# Shaping a minibinder for enterobactin synthase component D

How does a small protein grip a surface that is both charged and greasy? This site on enterobactin synthase component D mixes arginines, lysines and glutamates with aromatic and aliphatic side chains. Covering nonpolar surface is generally favorable, but taking water away from a charge is costly unless a partner replaces it.

We begin with a 67-residue minibinder and compare each candidate with the baseline, the best design so far. Every structure and binding effect here is predicted by computation, not measured.

Target sequence: MNALPPLPACCTPLDAAWPLPNVLPQALWLSTQFDPGQLAADDFQRSGIEAPPSIQRSVAKRQAEFLAGRLCARAALQQLQRLDWVPPIGDDRAPIWPEHICGSITHSSGRAAAIVADKRHWRGLGMDLEHLLSAERAAKLAEQILTPAELQRRDQLPAELHALAVTLTFSIKESLFKALYPLVHKRFYFEHAEVLEWSAEGPVRMRLLTDLSEEWQHGRELQGQFAVQDDHLLSLVAIKA

Starting binder: MDIEEMVKEAKEEADEDDPDDKKFLKKLKKLMKKKKKNDDDDDDDSDDLESAIISLILEWRRLNFIW

Computed backbone of the complex, before any changes:
Amino acid sequence: MNALPPLPACCTPLDAAWPLPNVLPQALWLSTQFDPGQLAADDFQRSGIEAPPSIQRSVAKRQAEFLAGRLCARAALQQLQRLDWVPPIGDDRAPIWPEHICGSITHSSGRAAAIVADKRHWRGLGMDLEHLLSAERAAKLAEQILTPAELQRRDQLPAELHALAVTLTFSIKESLFKALYPLVHKRFYFEHAEVLEWSAEGPVRMRLLTDLSEEWQHGRELQGQFAVQDDHLLSLVAIKA
Amino acid sequence: MDIEEMVKEAKEEADEDDPDDKKFLKKLKKLMKKKKKNDDDDDDDSDDLESAIISLILEWRRLNFIW
């Protein structure tokens, strides 16, 4: 395994400090911060990462996000199993992982991260990073993201927690989708899952509201977790092998 | 609510040469035209159009794995 190229100036050194309340055994997480304003024209070439045509046509922000996420993913795979792999974009636009690996890539507001694991330990991983919504934006988005029952539970919280509840519900449902999609190969939406319970330091309990497959039917419960740091929320849904 | 910012971000992320993104952008443009026409009425149709735009953007983002 050859040493990886140096990181581009637009990205900070990769950080392996686990960011969530509960460690995920046998999974590897790496993150970076990036600045699109420092992206150089040859950063993809120097990094050994091929920009697909859709990314080549994109604005610098989009190009930097893709590059940073793929740098995290490649380094995580190298550390996990000494693999030399940069996930391509699949036909469904999901990252393509090696057959025995599951993983997830996320980015938001100049931050990117990847998580990977051998499918012998984790057969689904979904991760999502979001900037915390303002109170005004959370109120406007709530009906698109939350079920009627979730809206009622949000209303019972102190008002200062309403934006967090909406941000978490959005993010954890994104993570749920990313974790399950490779298992079910079915697209589903915010109304098809429901957060039942959460606390800042505890698990997030969820329930499916639709049938996605024989294994993943309505009423099936799942758990995730989240953390908040520096106006960002990171959520994770992990499905044991 | 800064719906125009959400629309701007979505347009920046969408690939005009991708058939699915092209369909998304067409639907978005149609809804934005309707919303602009109805904003002066201050009625439920304007709020419903805003909700439809938001829903379209959120569902498009999920379906396209742009993250």

## 1. M1F, N64F and I66N

Q: What do M1F, N64F and I66N do at the binder's two ends?

A: Computed binding is about level, so the baseline stays. Phe1 extends Met1's packing on target Arg137 to Glu136 and Lys140. Phe64 rests against target Arg93, and Asn66 hydrogen-bonds to target Thr106. Losses elsewhere, including Met6's contact with target Arg137, may offset these gains.

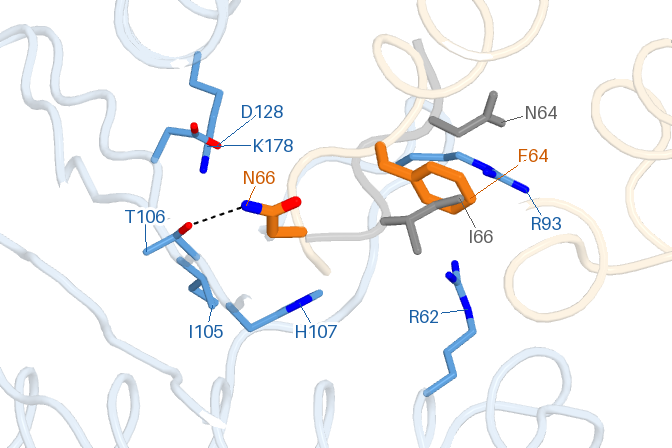
I66N and N64F near target Arg93, Thr106 and His107, with old side chains gray, new ones orange and target residues blue. Each close-up shows one of several predicted models, with close polar atoms joined by dashes; only those that persist from model to model count as bonds in the text.

## 2. D15I and N64L

Q: How do the aliphatic replacements D15I and N64L fare?

A: They are predicted to be harmful and are dropped. In a binder loop, Ile15 still touches target Ser54 but cannot make Asp15's salt bridge to target Arg57. Leu64 only grazes the surface. The lost charge pair may matter, though the whole binder also shifts.

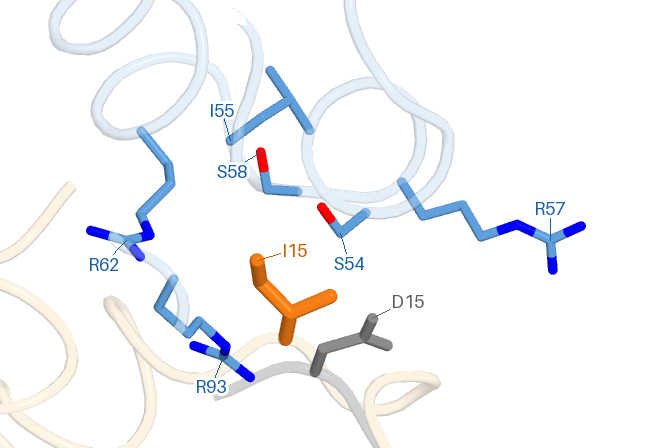
D15I near target Ser54 and Arg57.

## 3. M6Y and I66N

Q: What happens when M6Y accompanies I66N?

A: Predicted affinity rises, making this the baseline. In helix 1, Tyr6 keeps methionine's contact with target Leu141 but leaves target Arg137, which now pairs with binder Glu9. In the tail, where Ile66 made little contact, Asn66 forms a backbone hydrogen bond with target Lys178. Either replacement could be responsible.

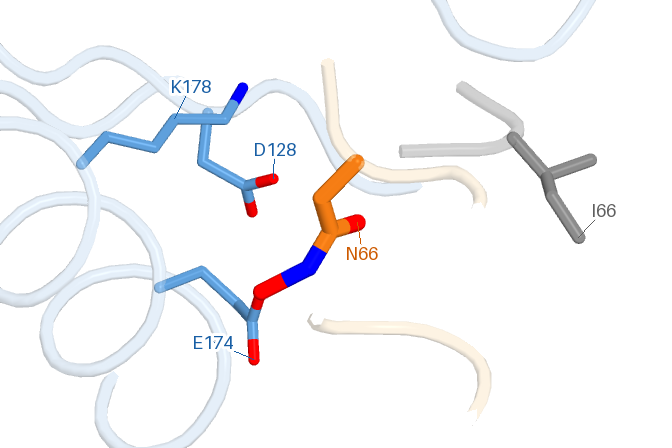
I66N near target Glu174 and Lys178, with the old binder overlaid on the new pose.

## 4. S51K and L63F

Q: What comes of S51K and L63F in helix 3?

A: This candidate is expected to be a stronger binder, and both replacements carry forward. Lys51 trades serine's hydrogen bond to target Gln144 for packing there and a salt bridge to target Glu143. Phe63 retains leucine's contacts with target Phe177 and Arg187 and also reaches Tyr189. Charge pairing and a ring among aromatic neighbors both plausibly contribute.

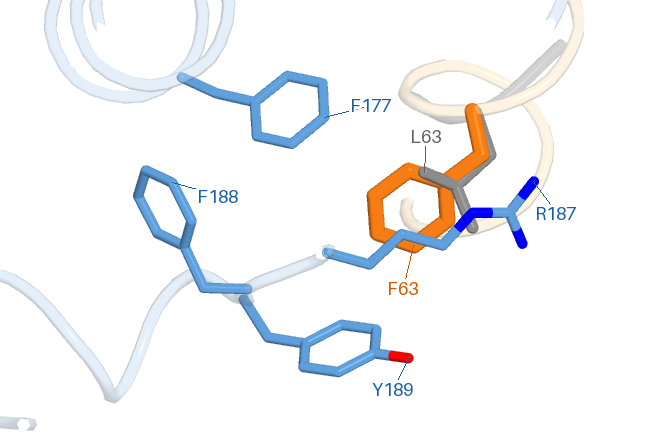
L63F beside target Phe177, Arg187 and Tyr189.

## 5. I54Q and W67V

Q: How does the interface respond to I54Q and W67V?

A: Computed binding goes down, so neither is kept. The baseline's terminal Trp67 lies against target Arg93, Ala94, Pro95, Phe177, Lys178 and Tyr181, while Val67 touches only target Ile89. Gln54 hydrogen-bonds to target Gln144 but packs less widely than isoleucine. Losing the broad indole ring is a likely cost, though it is not tested alone.

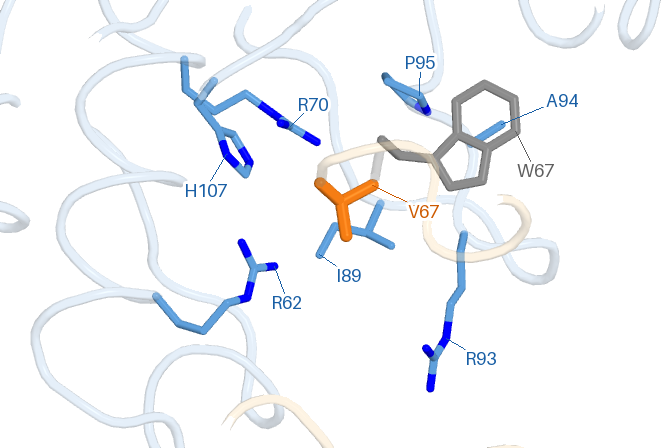
W67V near target Ile89, Arg93, Ala94 and Pro95.

## 6. M1N, E13Q and F63D

Q: What about M1N, E13Q and F63D together?

A: Predicted affinity falls sharply, and the baseline stands. Asn1 gives up methionine's hold on target Glu136, Arg137 and Lys140, and Gln13 loses the salt bridge to target Lys61. Asp63 pairs with target Arg187 but leaves target Phe177. The new polar bonds apparently cannot repay these losses.

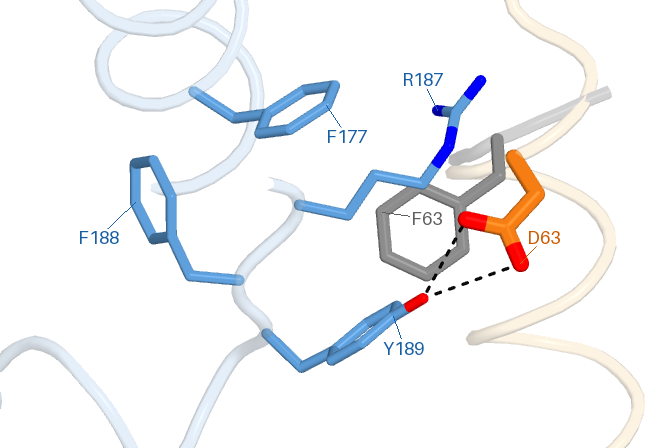
F63D beside target Phe177, Arg187 and Tyr189.

## 7. M1F and N66G

Q: Where do M1F and N66G leave the design?

A: The pair is predicted to be harmless but offers no gain and is not adopted. Phe1 adds target Leu141 to methionine's contacts, while Gly66 loses the backbone hydrogen bond with target Lys178. These effects may cancel, or both may be small.

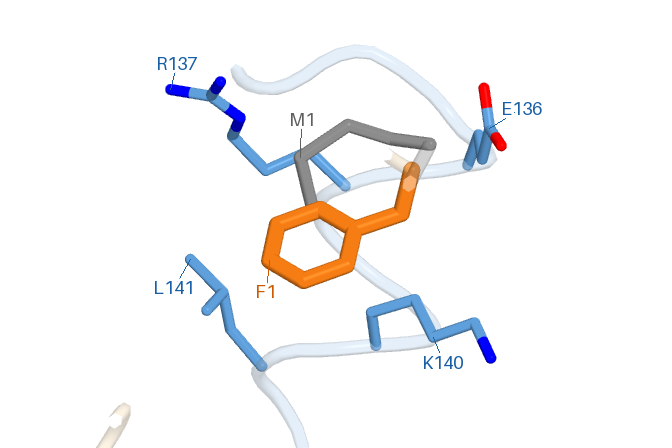
M1F beside target Glu136, Arg137, Lys140 and Leu141.

## 8. E13D, D15N and F65L

Q: What follows from E13D, D15N and F65L?

A: Computed binding goes up, giving a new baseline. The shorter Asp13 preserves the salt bridge to target Lys61 and adds a backbone hydrogen bond with target Arg62. Asn15 exchanges a salt bridge to target Arg57 for packing and a hydrogen bond to its backbone. Leu65 largely gives up phenylalanine's contact with target Arg62, and binder Asn66 gains a hydrogen bond to target Glu174. A better polar fit may explain the gain, but no single replacement can claim it.

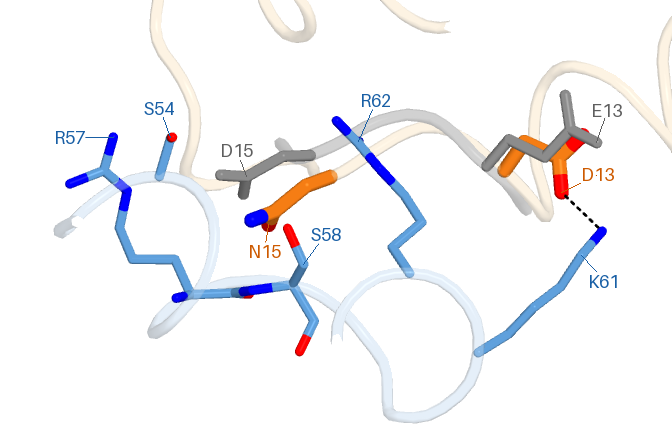
D15N and E13D near target Arg57, Lys61 and Arg62.

## 9. D13Y and L65T

Q: How do D13Y and L65T compare with the baseline?

A: Predicted affinity holds roughly steady, and the baseline is retained. Tyr13 loses the salt bridge to target Lys61 but lies along target Lys61, Arg62 and Glu65, hydrogen-bonding to the last, which may compensate. Thr65, like leucine, hardly meets the target.

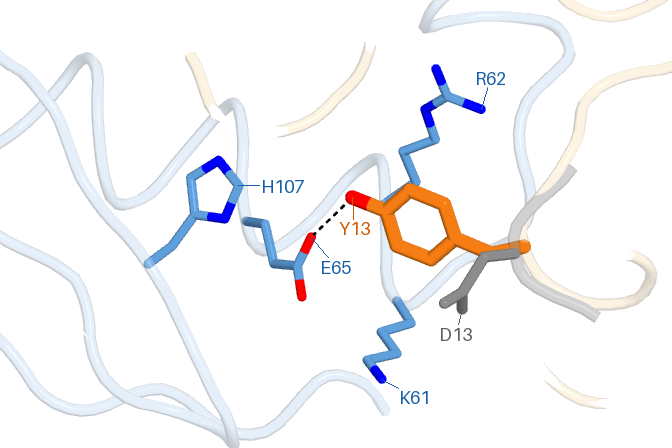
D13Y near target Lys61, Arg62 and Glu65.

## 10. M1F and D21E

Q: What does M1F do alongside D21E?

A: The candidate is about as likely to bind, by the model, and is set aside. In helix 2, Glu21 keeps aspartate's salt bridge to target Arg62. Phe1 again reaches target Leu141, with no evident benefit.

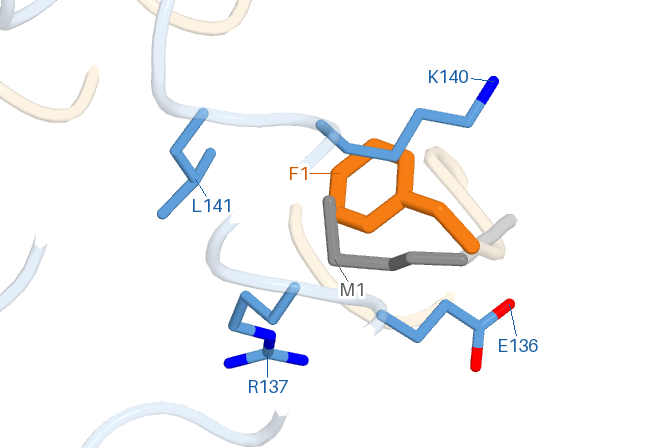
M1F near target Arg137, Lys140 and Leu141.

## 11. D13T and D18P

Q: What if D13T and D18P replace two aspartates?

A: A weaker binder is expected, so both aspartates stay. Thr13 keeps the backbone hydrogen bond with target Arg62 but loses the charge pair with target Lys61. Pro18 forfeits salt bridges to target Arg57 and Arg93. Since position 13 loses its charge without a net penalty in candidate 9, suspicion falls more on position 18, where proline could also constrain the loop.

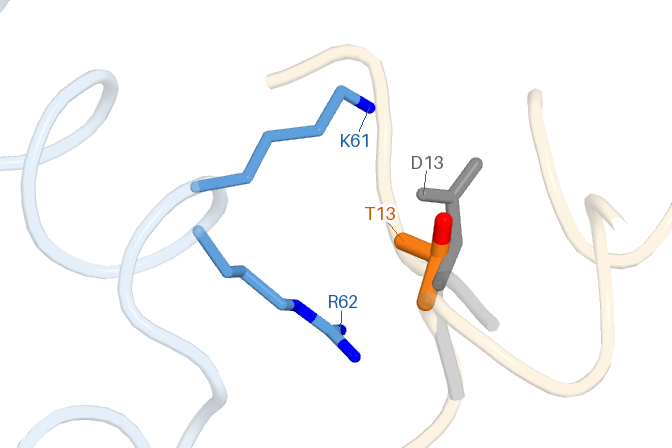
D13T beside target Lys61 and Arg62.

## 12. E59F and R62F

Q: How does helix 3 take E59F and R62F?

A: Predicted affinity falls, and the pair is discarded. Binder Arg62 forms a salt bridge with target Glu174 and hydrogen-bonds to the backbone of target Lys173 and Phe188. Phe62 occupies the same place but can do neither, probably leaving those polar groups unsatisfied. Phe59, like glutamate, rests on target Tyr189 and adds a backbone hydrogen bond there.

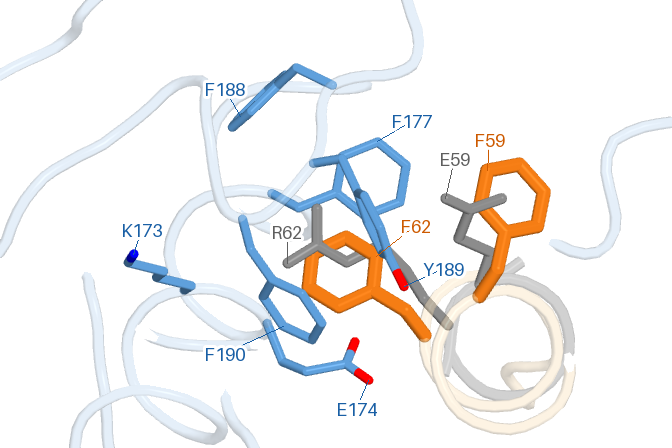
R62F and E59F near target Lys173, Glu174, Phe188 and Tyr189.

## 13. N64W, N66W and W67Y

Q: What do N64W, N66W and W67Y do to the C-terminal end?

A: The model makes this candidate less likely to bind, and the baseline remains. Trp66 takes over Trp67's patch, sacrificing Asn66's hydrogen bonds with target Glu174 and Lys178. Tyr67 moves toward target Ile89 and His107, and Trp64 leans on target Arg93. With so much new packing, the contacts do not readily explain the decline.

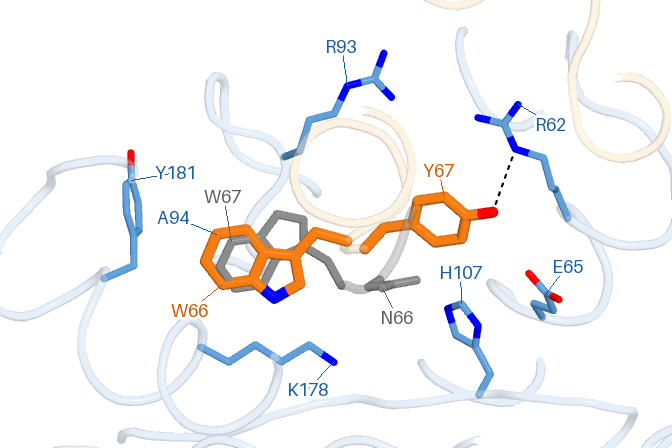
W67Y and N66W near target Arg62, Arg93, His107 and Lys178.

## 14. I54D and R62Y

Q: What is the effect of I54D with R62Y?

A: Computed binding goes down steeply, and neither carries forward. Tyr62 preserves arginine's hydrogen bonds to the target backbone but not its salt bridge to target Glu174. Asp54 puts a charge against nonpolar target Leu141 and pairs with target Arg137, which loses binder Glu9. Charge mismatches at both positions may contribute.

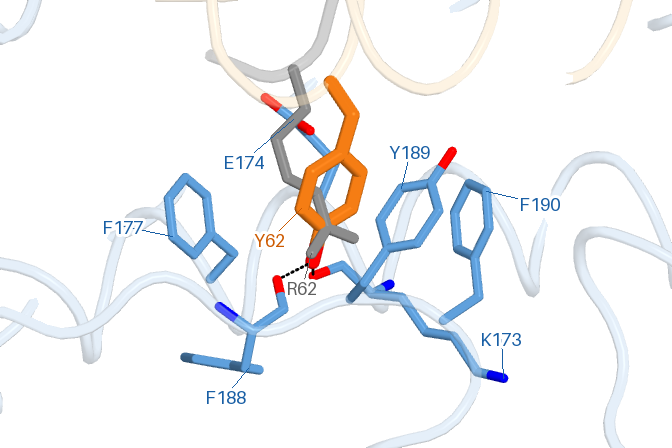
R62Y among target Lys173, Glu174, Phe177 and Phe188.

## 15. I54V, F63V and N66D

Q: How do I54V, F63V and N66D play out?

A: They are predicted to be very harmful and are rejected. Val54 keeps isoleucine's partners, but Val63 no longer reaches target Phe177 or Tyr189. Asp66 leaves target Glu174 and Lys178 for a salt bridge with target Arg70. Lost aromatic packing and repulsion from target Glu174 are plausible causes.

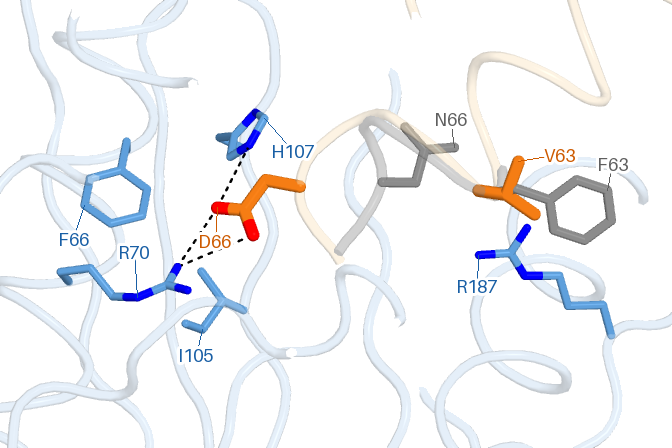
N66D and F63V near target Arg70 and Arg187, with the old binder overlaid on the new pose.

## What this target wants

Candidate 8 is the best design, with a confidently modelled interface and far better predicted binding than the start. It carries M6Y, E13D, D15N, S51K, L63F, F65L and I66N.

Final binder: MDIEEYVKEAKEDANEDDPDDKKFLKKLKKLMKKKKKNDDDDDDDSDDLEKAIISLILEWRRFNLNW

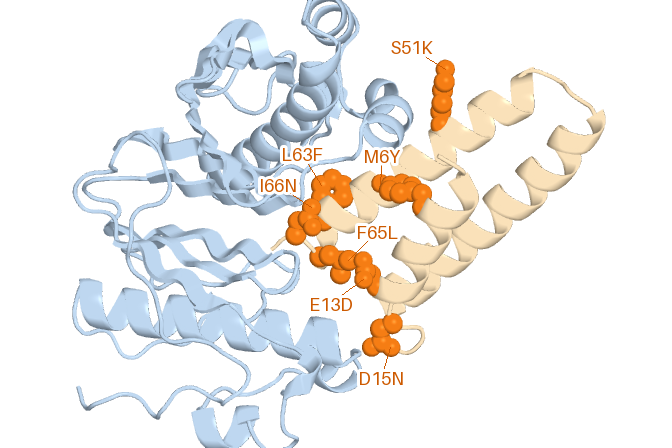
The final complex, with the target pale blue, the binder pale orange and side chains that differ from the start as orange spheres.

The predictions favor an interface built on helix 3 and the tail. Nonpolar Ile54 and Leu58 cover target Leu141, Ile145 and Phe170, while aromatic Phe63 and Trp67 gather around target Phe177. Polar partners sit among them: binder Arg62 and neutral Asn66 for target Glu174, and binder Lys51 for target Glu143.

Elsewhere, the favored design offers acids at positions 18, 20 and 21 to target Arg57, Arg62 and Arg93. Position 1 accepts methionine or phenylalanine, and position 65 appears to need no ring.

Because replacements come in groups, individual roles remain inferences. Still, the predictions argue against acids at 54, 63 or 66, valine at 63 or 67, proline at 18, and an aromatic ring in place of binder Arg62.